Q: The target is a DUF6916 domain-containing protein from Pseudonocardiales: MSPLPERSDYKYSVGKAFTATRGKDTYQLRLVRISDVTGAIAKQRELSFMLIFDVGGASPMPDGIYTVRRFGVRTHALFMSGIGSPRSMQALMNRSV

The starting nanobody, numbered sequentially along its chain, is: QVQLQESGGGLVQAGGSLRLSCAASGTTSGIAAMGWYRQAPGKERELVAGITSDGIIHYADSVKSRFTISRDNAKNTVYLQMNSLKPEDTAVYYCAAVDLTDDPTTYWGQGTQVTVSS

This is the structural model for those sequences.
Amino acid sequence: MSPLPERSDYKYSVGKAFTATRGKDTYQLRLVRISDVTGAIAKQRELSFMLIFDVGGASPMPDGIYTVRRFGVRTHALFMSGIGSPRSMQALMNRSV
Amino acid sequence: QVQLQESGGGLVQAGGSLRLSCAASGTTSGIAAMGWYRQAPGKERELVAGITSDGIIHYADSVKSRFTISRDNAKNTVYLQMNSLKPEDTAVYYCAAVDLTDDPTTYWGQGTQVTVSS
């Protein structure tokens, strides 16, 4: 059983390092910001938000489902996809309440 | 241990539809997300669609509006309804499950072939 991702899980880790893994693939991330969800009304900001990460290292990080970890932060499985700029990834939590 | 069994692949004409199923069995209580990847010959495996245990859904841009992922929680099964199929959708489709119990693990199915003829 995994906990639901909430904004409060991440809000004190902006600027901090995370690791994303998928099987044998490992990527080093830095959480750049937490953004509001665009579009339909996000009535509960705690459950609807976007995480923006920079990707370290030389290898591009493909879109995928990743385990995202940092000591002291609950571990989540997040969908991560690239966003236009070099080496930027997003994880979107878009939950209507 | 989690075992994944895909089904529903096959040969279909362009514009047609297929429905893929992936049943998870074994110790499934730690599964946080399930989804579908695909790999065409000579290409890297790419994410197609996924669904978390709390119902967050993601689609690749190339399949948005044509494919629908859904889940039957009672059966630990995810489905991929593929409509308006194109020859470029031809690939082996792999189910994946992310298990967060103990040491987080990604489990993969063996794949099911989807072939779309023009």

All structures and outcomes here are computed predictions, untested by experiment.

In the first trial, does the nanobody edit D102R leave binding intact?

A: No, it is predicted to impair binding severely. D102, in CDR3, has no steady contact with the target, yet with arginine there the nanobody cannot be placed reliably. The edit reverses a charge and lengthens the side chain, but the contacts don't explain the loss. The starting design remains the template, the best so far and the basis for the next edit.

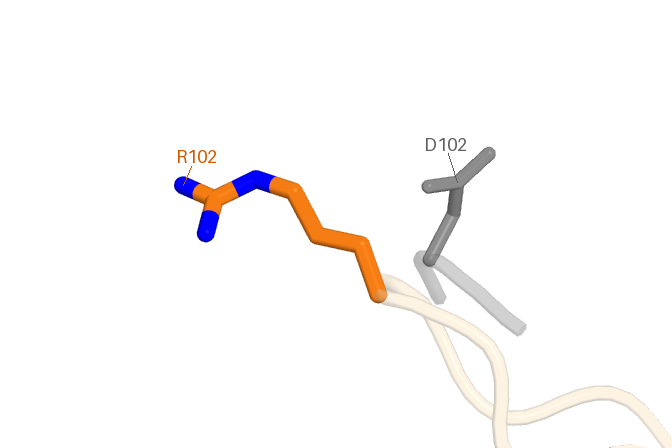
Close-up of D102R, with the old side chain gray and the new one orange; target residues, blue in these close-ups, are too distant to appear here. Only one of the repeated predictions is pictured each time, with dashes for its possible hydrogen bonds; a bond that most other predictions lack is treated as absent in the text.

Q: Does L100G raise, lower or preserve binding?

A: It lowers predicted binding sharply. L100 in CDR3 rests against the target's T67, T75 and H76, and with glycine the binding mode becomes uncertain. Glycine removes the whole nonpolar side chain and loosens the backbone, so the loop probably loses an anchor. Leucine stays.

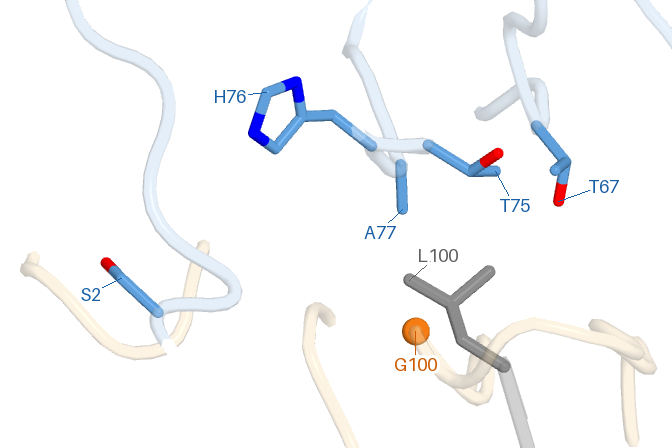
Close-up of L100G with target residues S2, T67, T75, H76 and A77.

Q: Suppose someone swaps in S53L. Is that an upgrade?

A: No, a predicted downgrade. S53 in CDR2 only grazes the target's S2, near its N-terminus, and the leucine variant has no dependable placement. A bulky hydrophobic group may fit poorly at this polar edge, though so light a contact is thin evidence. The edit is dropped.

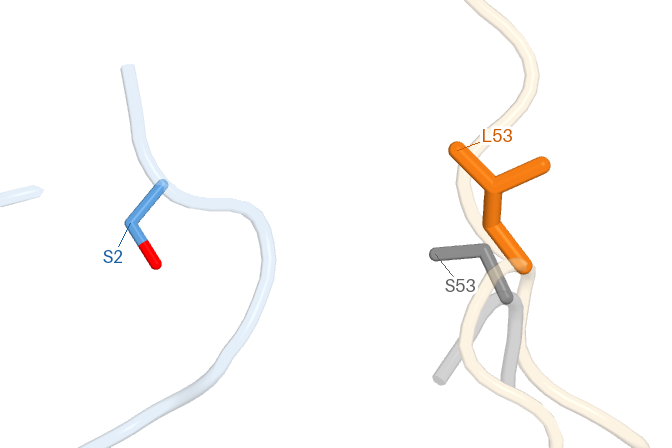
Close-up of S53L with the target's S2.

Q: How is binding affected by G50L?

A: Very negatively, in the prediction. G50, at the start of CDR2, lies just within reach of the target's I65 and F79, and with leucine no convincing complex emerges. Those hydrophobic neighbours might seem to suit leucine, but glycine probably lets the two surfaces approach too closely for a large side chain to fit. Glycine stays.

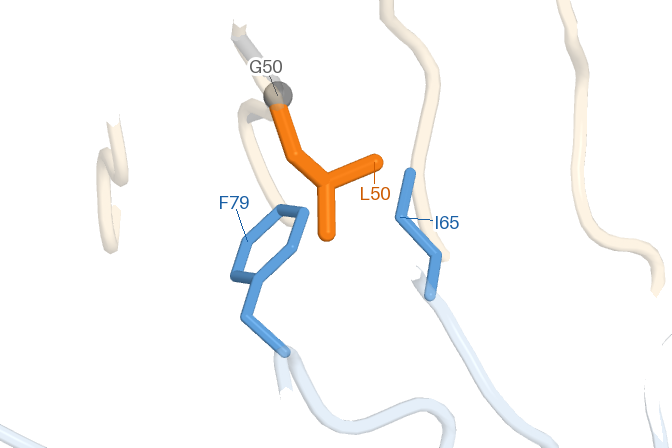
Close-up of G50L, with the variant laid onto the earlier design's pose beside target residues I65 and F79.

Q: Is A33K a favourable change?

A: No, it is predicted to be highly unfavourable. A33 in CDR1 lightly brushes the target's I65 and A77, whereas the lysine variant finds no clear position on the target. A long, charged side chain would likely be crowded against these nonpolar strand residues, with nothing to compensate for burying its charge. The template keeps alanine.

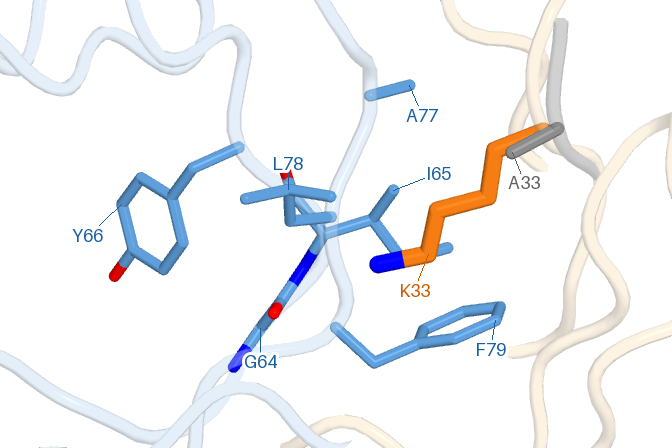
Close-up of A33K, with the variant laid onto the earlier design's pose beside target residues G64, I65, Y66, A77, L78 and F79.

Q: Estimate whether D103E improves, impairs or maintains binding.

A: It likely impairs it, going by the prediction. D103 in CDR3 makes marginal contact with the target's R69. Glutamate keeps the negative charge and reaches farther, which could suit an arginine, but the modelled complex becomes unreliable. The contacts offer no clear reason, and the edit is set aside.

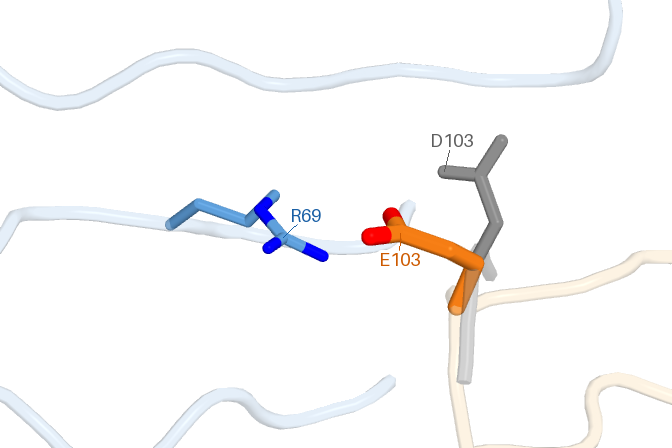
Close-up of D103E with the target's R69.

Q: Does T106D leave binding intact?

A: Yes, and it is predicted to improve it. T106, late in CDR3, only skims the target's R22 and G23. Aspartate settles against both and forms a hydrogen bond to the backbone of G23. Its carboxylate is a good hydrogen-bond acceptor, and the nearby positive charge of R22 probably helps, although no salt bridge is predicted. The T106D design becomes the template.

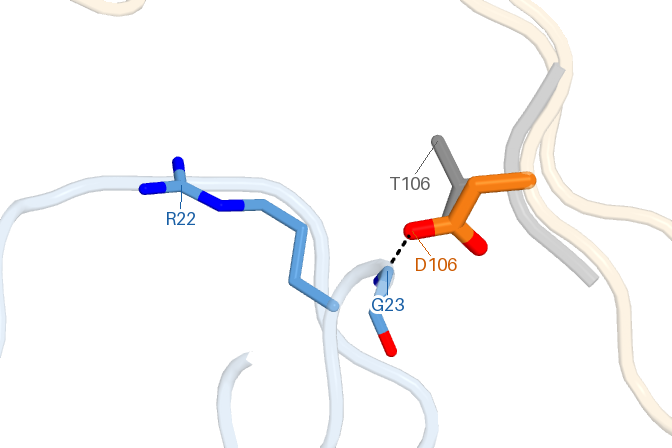
Close-up of T106D with target residues R22 and G23.

Q: Does D54L raise, lower or preserve binding?

A: It lowers predicted binding greatly. D54 in CDR2 lies against the target's L4 and forms a salt bridge with its R95. Leucine keeps the L4 contact and adds the target's P3, but cannot make the bridge. The nanobody's I56 also loses its hold on target residues F79 and M93. The charge pair seems to position this part of CDR2 in a way that nonpolar contact cannot replace, so aspartate stays.

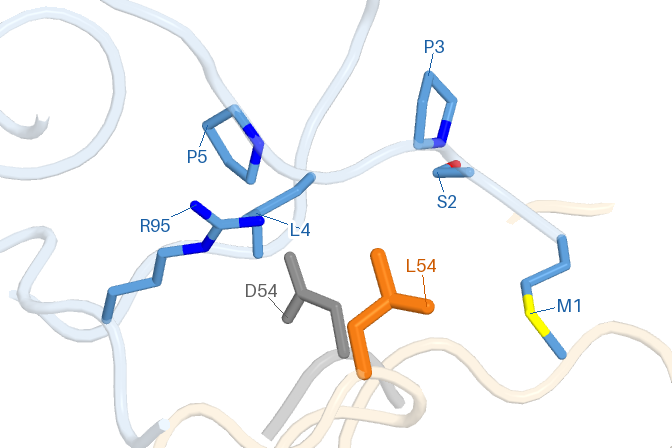
Close-up of D54L with target residues M1, S2, P3, L4, P5 and R95.

Q: Would L100R be an upgrade?

A: No, a major downgrade in the prediction. In this template, L100 nestles against the target's T67, T75, H76 and A77, and with arginine the docking is no longer trustworthy. Since glycine fares badly too, bulk alone doesn't seem sufficient. The spot appears to suit a medium-sized nonpolar side chain, and leucine is retained.

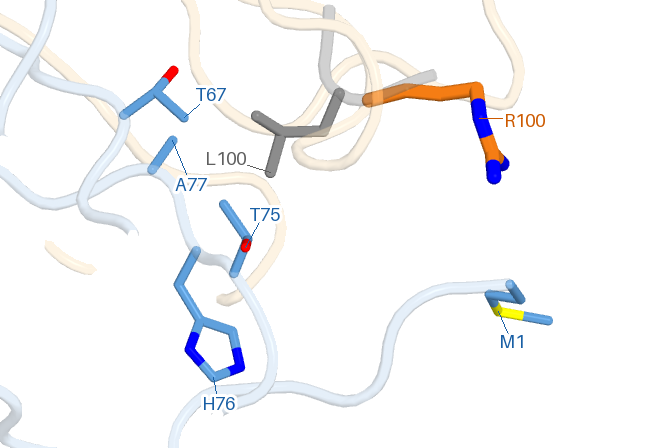
Close-up of L100R with target residues M1, T67, T75, H76 and A77.

Q: How is binding affected by D102R, now that the template carries T106D?

A: Positively, according to the prediction. Neither aspartate nor arginine at this position touches the target steadily. The differences lie further along CDR3, where T105 gains a hydrogen bond to the target's T67 and P104 loses contact with that same residue.

This edit does badly in the starting design, and T106D is the only difference between the two backgrounds. Perhaps D106 secures the loop enough for it to rearrange usefully, or offsets the change in charge, but the contacts don't settle that. The template now carries D102R+T106D.

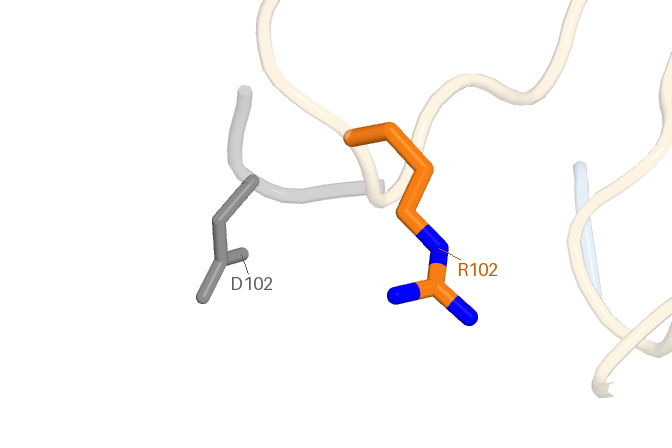
Close-up of D102R, with the old binder laid onto the new pose and no target residue near enough to be drawn.

Q: Is D103P a favourable change?

A: It is predicted to be neutral. D103 has no steady target contact in this template, and neither does proline. The hydrogen bond from the nanobody's T105 to the target's T67 disappears at no evident cost. The negative charge at 103 thus seems dispensable here, which leaves the earlier glutamate result unexplained. The template is unchanged.

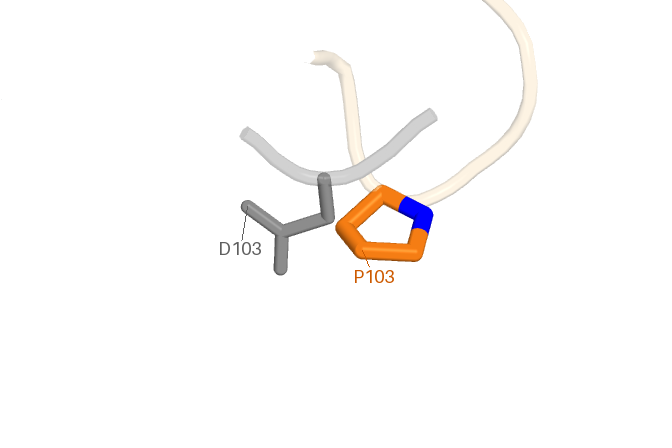
Close-up of D103P, with no target residue near enough to be drawn.

Q: Estimate whether G50D improves, impairs or maintains binding.

A: It likely impairs it badly, on the prediction. G50 makes no steady contact in this template, but with aspartate the nanobody has no well-defined place on the target. A carboxylate would be poorly accommodated beside the target's I65 and F79. Because nonpolar leucine also fares badly, lack of room is the simplest shared explanation. Glycine stays.

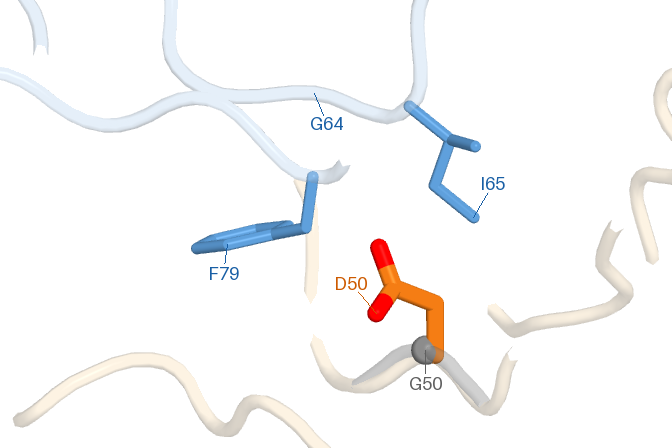
Close-up of G50D, with the variant laid onto the earlier design's pose beside target residues G64, I65 and F79.

Q: Does T52S leave binding intact?

A: Yes, and predicted binding improves. In this template, T52 in CDR2 has just a glancing contact with the target's A77. Serine sits against the target's F79, and the nanobody's A33 now meets F79 too. Serine keeps the hydroxyl but lacks threonine's methyl group, which may let CDR1 and CDR2 close more snugly around the aromatic ring. The template becomes T52S+D102R+T106D.

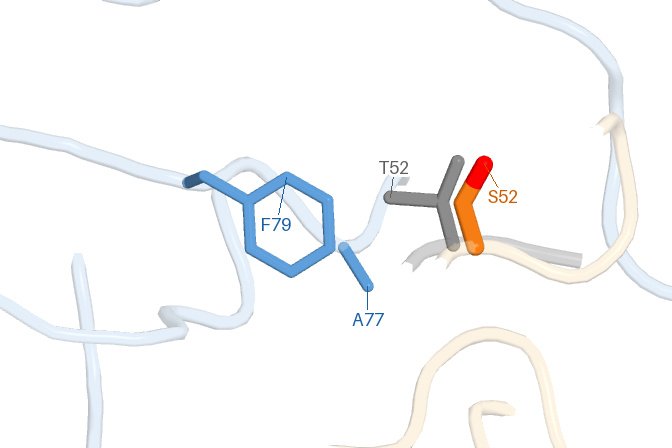
Close-up of T52S with target residues A77 and F79.

Q: Does G30S raise, lower or preserve binding?

A: It preserves predicted binding. G30 in CDR1 faintly touches the target's M1, while serine has no steady contact. Elsewhere, the nanobody's L100 regains contact with the target's A77, without a noticeable benefit. Position 30 seems peripheral enough to accept a small polar side chain. The edit is not carried forward.

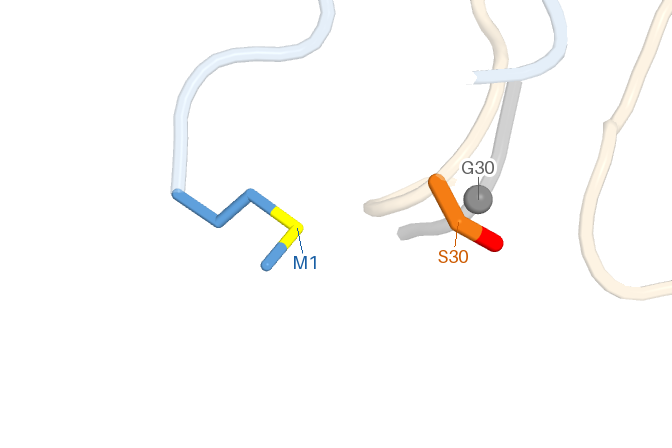
Close-up of G30S with the target's M1.

Q: Suppose D103P goes into the template that includes T52S. Is that an upgrade?

A: No, more of a wash in the prediction. Again, neither residue at 103 holds a contact with the target. The nanobody's T105 gives up its hydrogen bond to the target's T67, while the nanobody's P104 comes to rest on T67 instead. CDR3 appears to have comparable ways of meeting that residue. The template keeps D103.

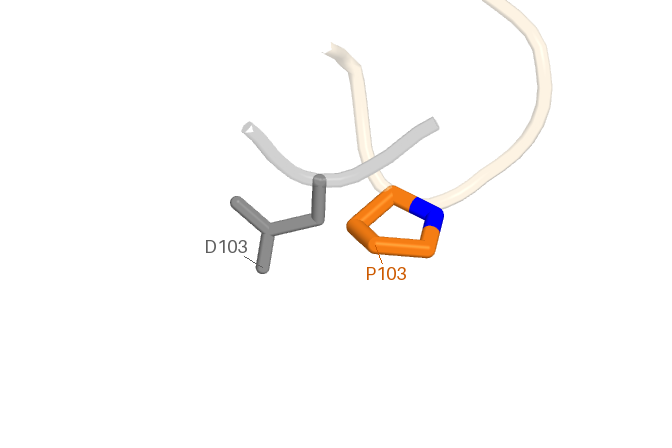
Close-up of D103P, with no target residue close enough to appear.

Q: How is binding affected by T105P?

A: It isn't, really, as modelled. T105 in CDR3 hydrogen-bonds to the target's T67. Proline has no hydroxyl or backbone NH to offer, and only brushes the target's T67 and R69. As with both D103P trials, the bond can go without a clear penalty, suggesting it contributes little. The template stands.

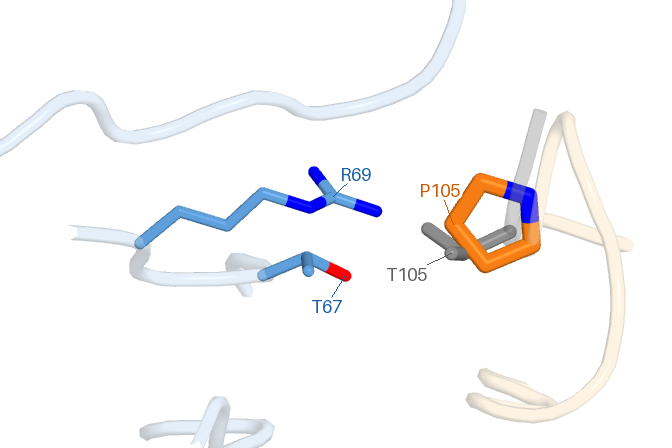
Close-up of T105P with target residues T67 and R69.

Q: Which design is best overall?

A: The one carrying T52S+D102R+T106D. Its predicted binding is far better than the starting design's, and its interface is modelled with confidence: QVQLQESGGGLVQAGGSLRLSCAASGTTSGIAAMGWYRQAPGKERELVAGISSDGIIHYADSVKSRFTISRDNAKNTVYLQMNSLKPEDTAVYYCAAVDLTRDPTDYWGQGTQVTVSS

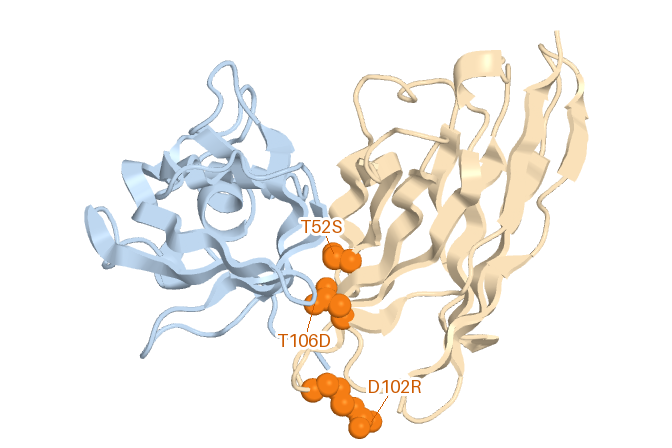
The whole final complex, with the target pale blue, the binder pale orange and the side chains that differ from the start as orange spheres.

Q: What does this target want from a binder?

A: The predictions favour a close fit over the target's strand residues I65, A77 and F79. The nanobody's V98 covers I65 and A77, while its A33, S52, I56 and H58 surround F79. Its framework also takes part: Y37 and L47 lie along the target's G64 and I65, Y37 hydrogen-bonds to the target's R22 and I65 backbone, and W108 leans on R22. Of these nanobody positions, only 33 and 52 are tested by edits.

Near that centre, the predictions favour small nanobody residues: alanine at 33, glycine at 50 and serine at 52. They also favour leucine at 100, against the target's T67, T75 and H76. Aspartates suit the flanks, with the nanobody's D54 paired with the target's R95 and its D106 beside the target's R22 and G23.

The changes predicted to hurt are bulk or charge at nanobody positions 33 and 50, leucine at 53 or 54, glycine or arginine at 100 and, in the starting design, glutamate at 103. Serine at 30 and proline at 103 or 105 are tolerated without gain. Arginine at 102 is favoured only alongside D106, so even a residue with no steady target contact needs judging in the context of its own loop.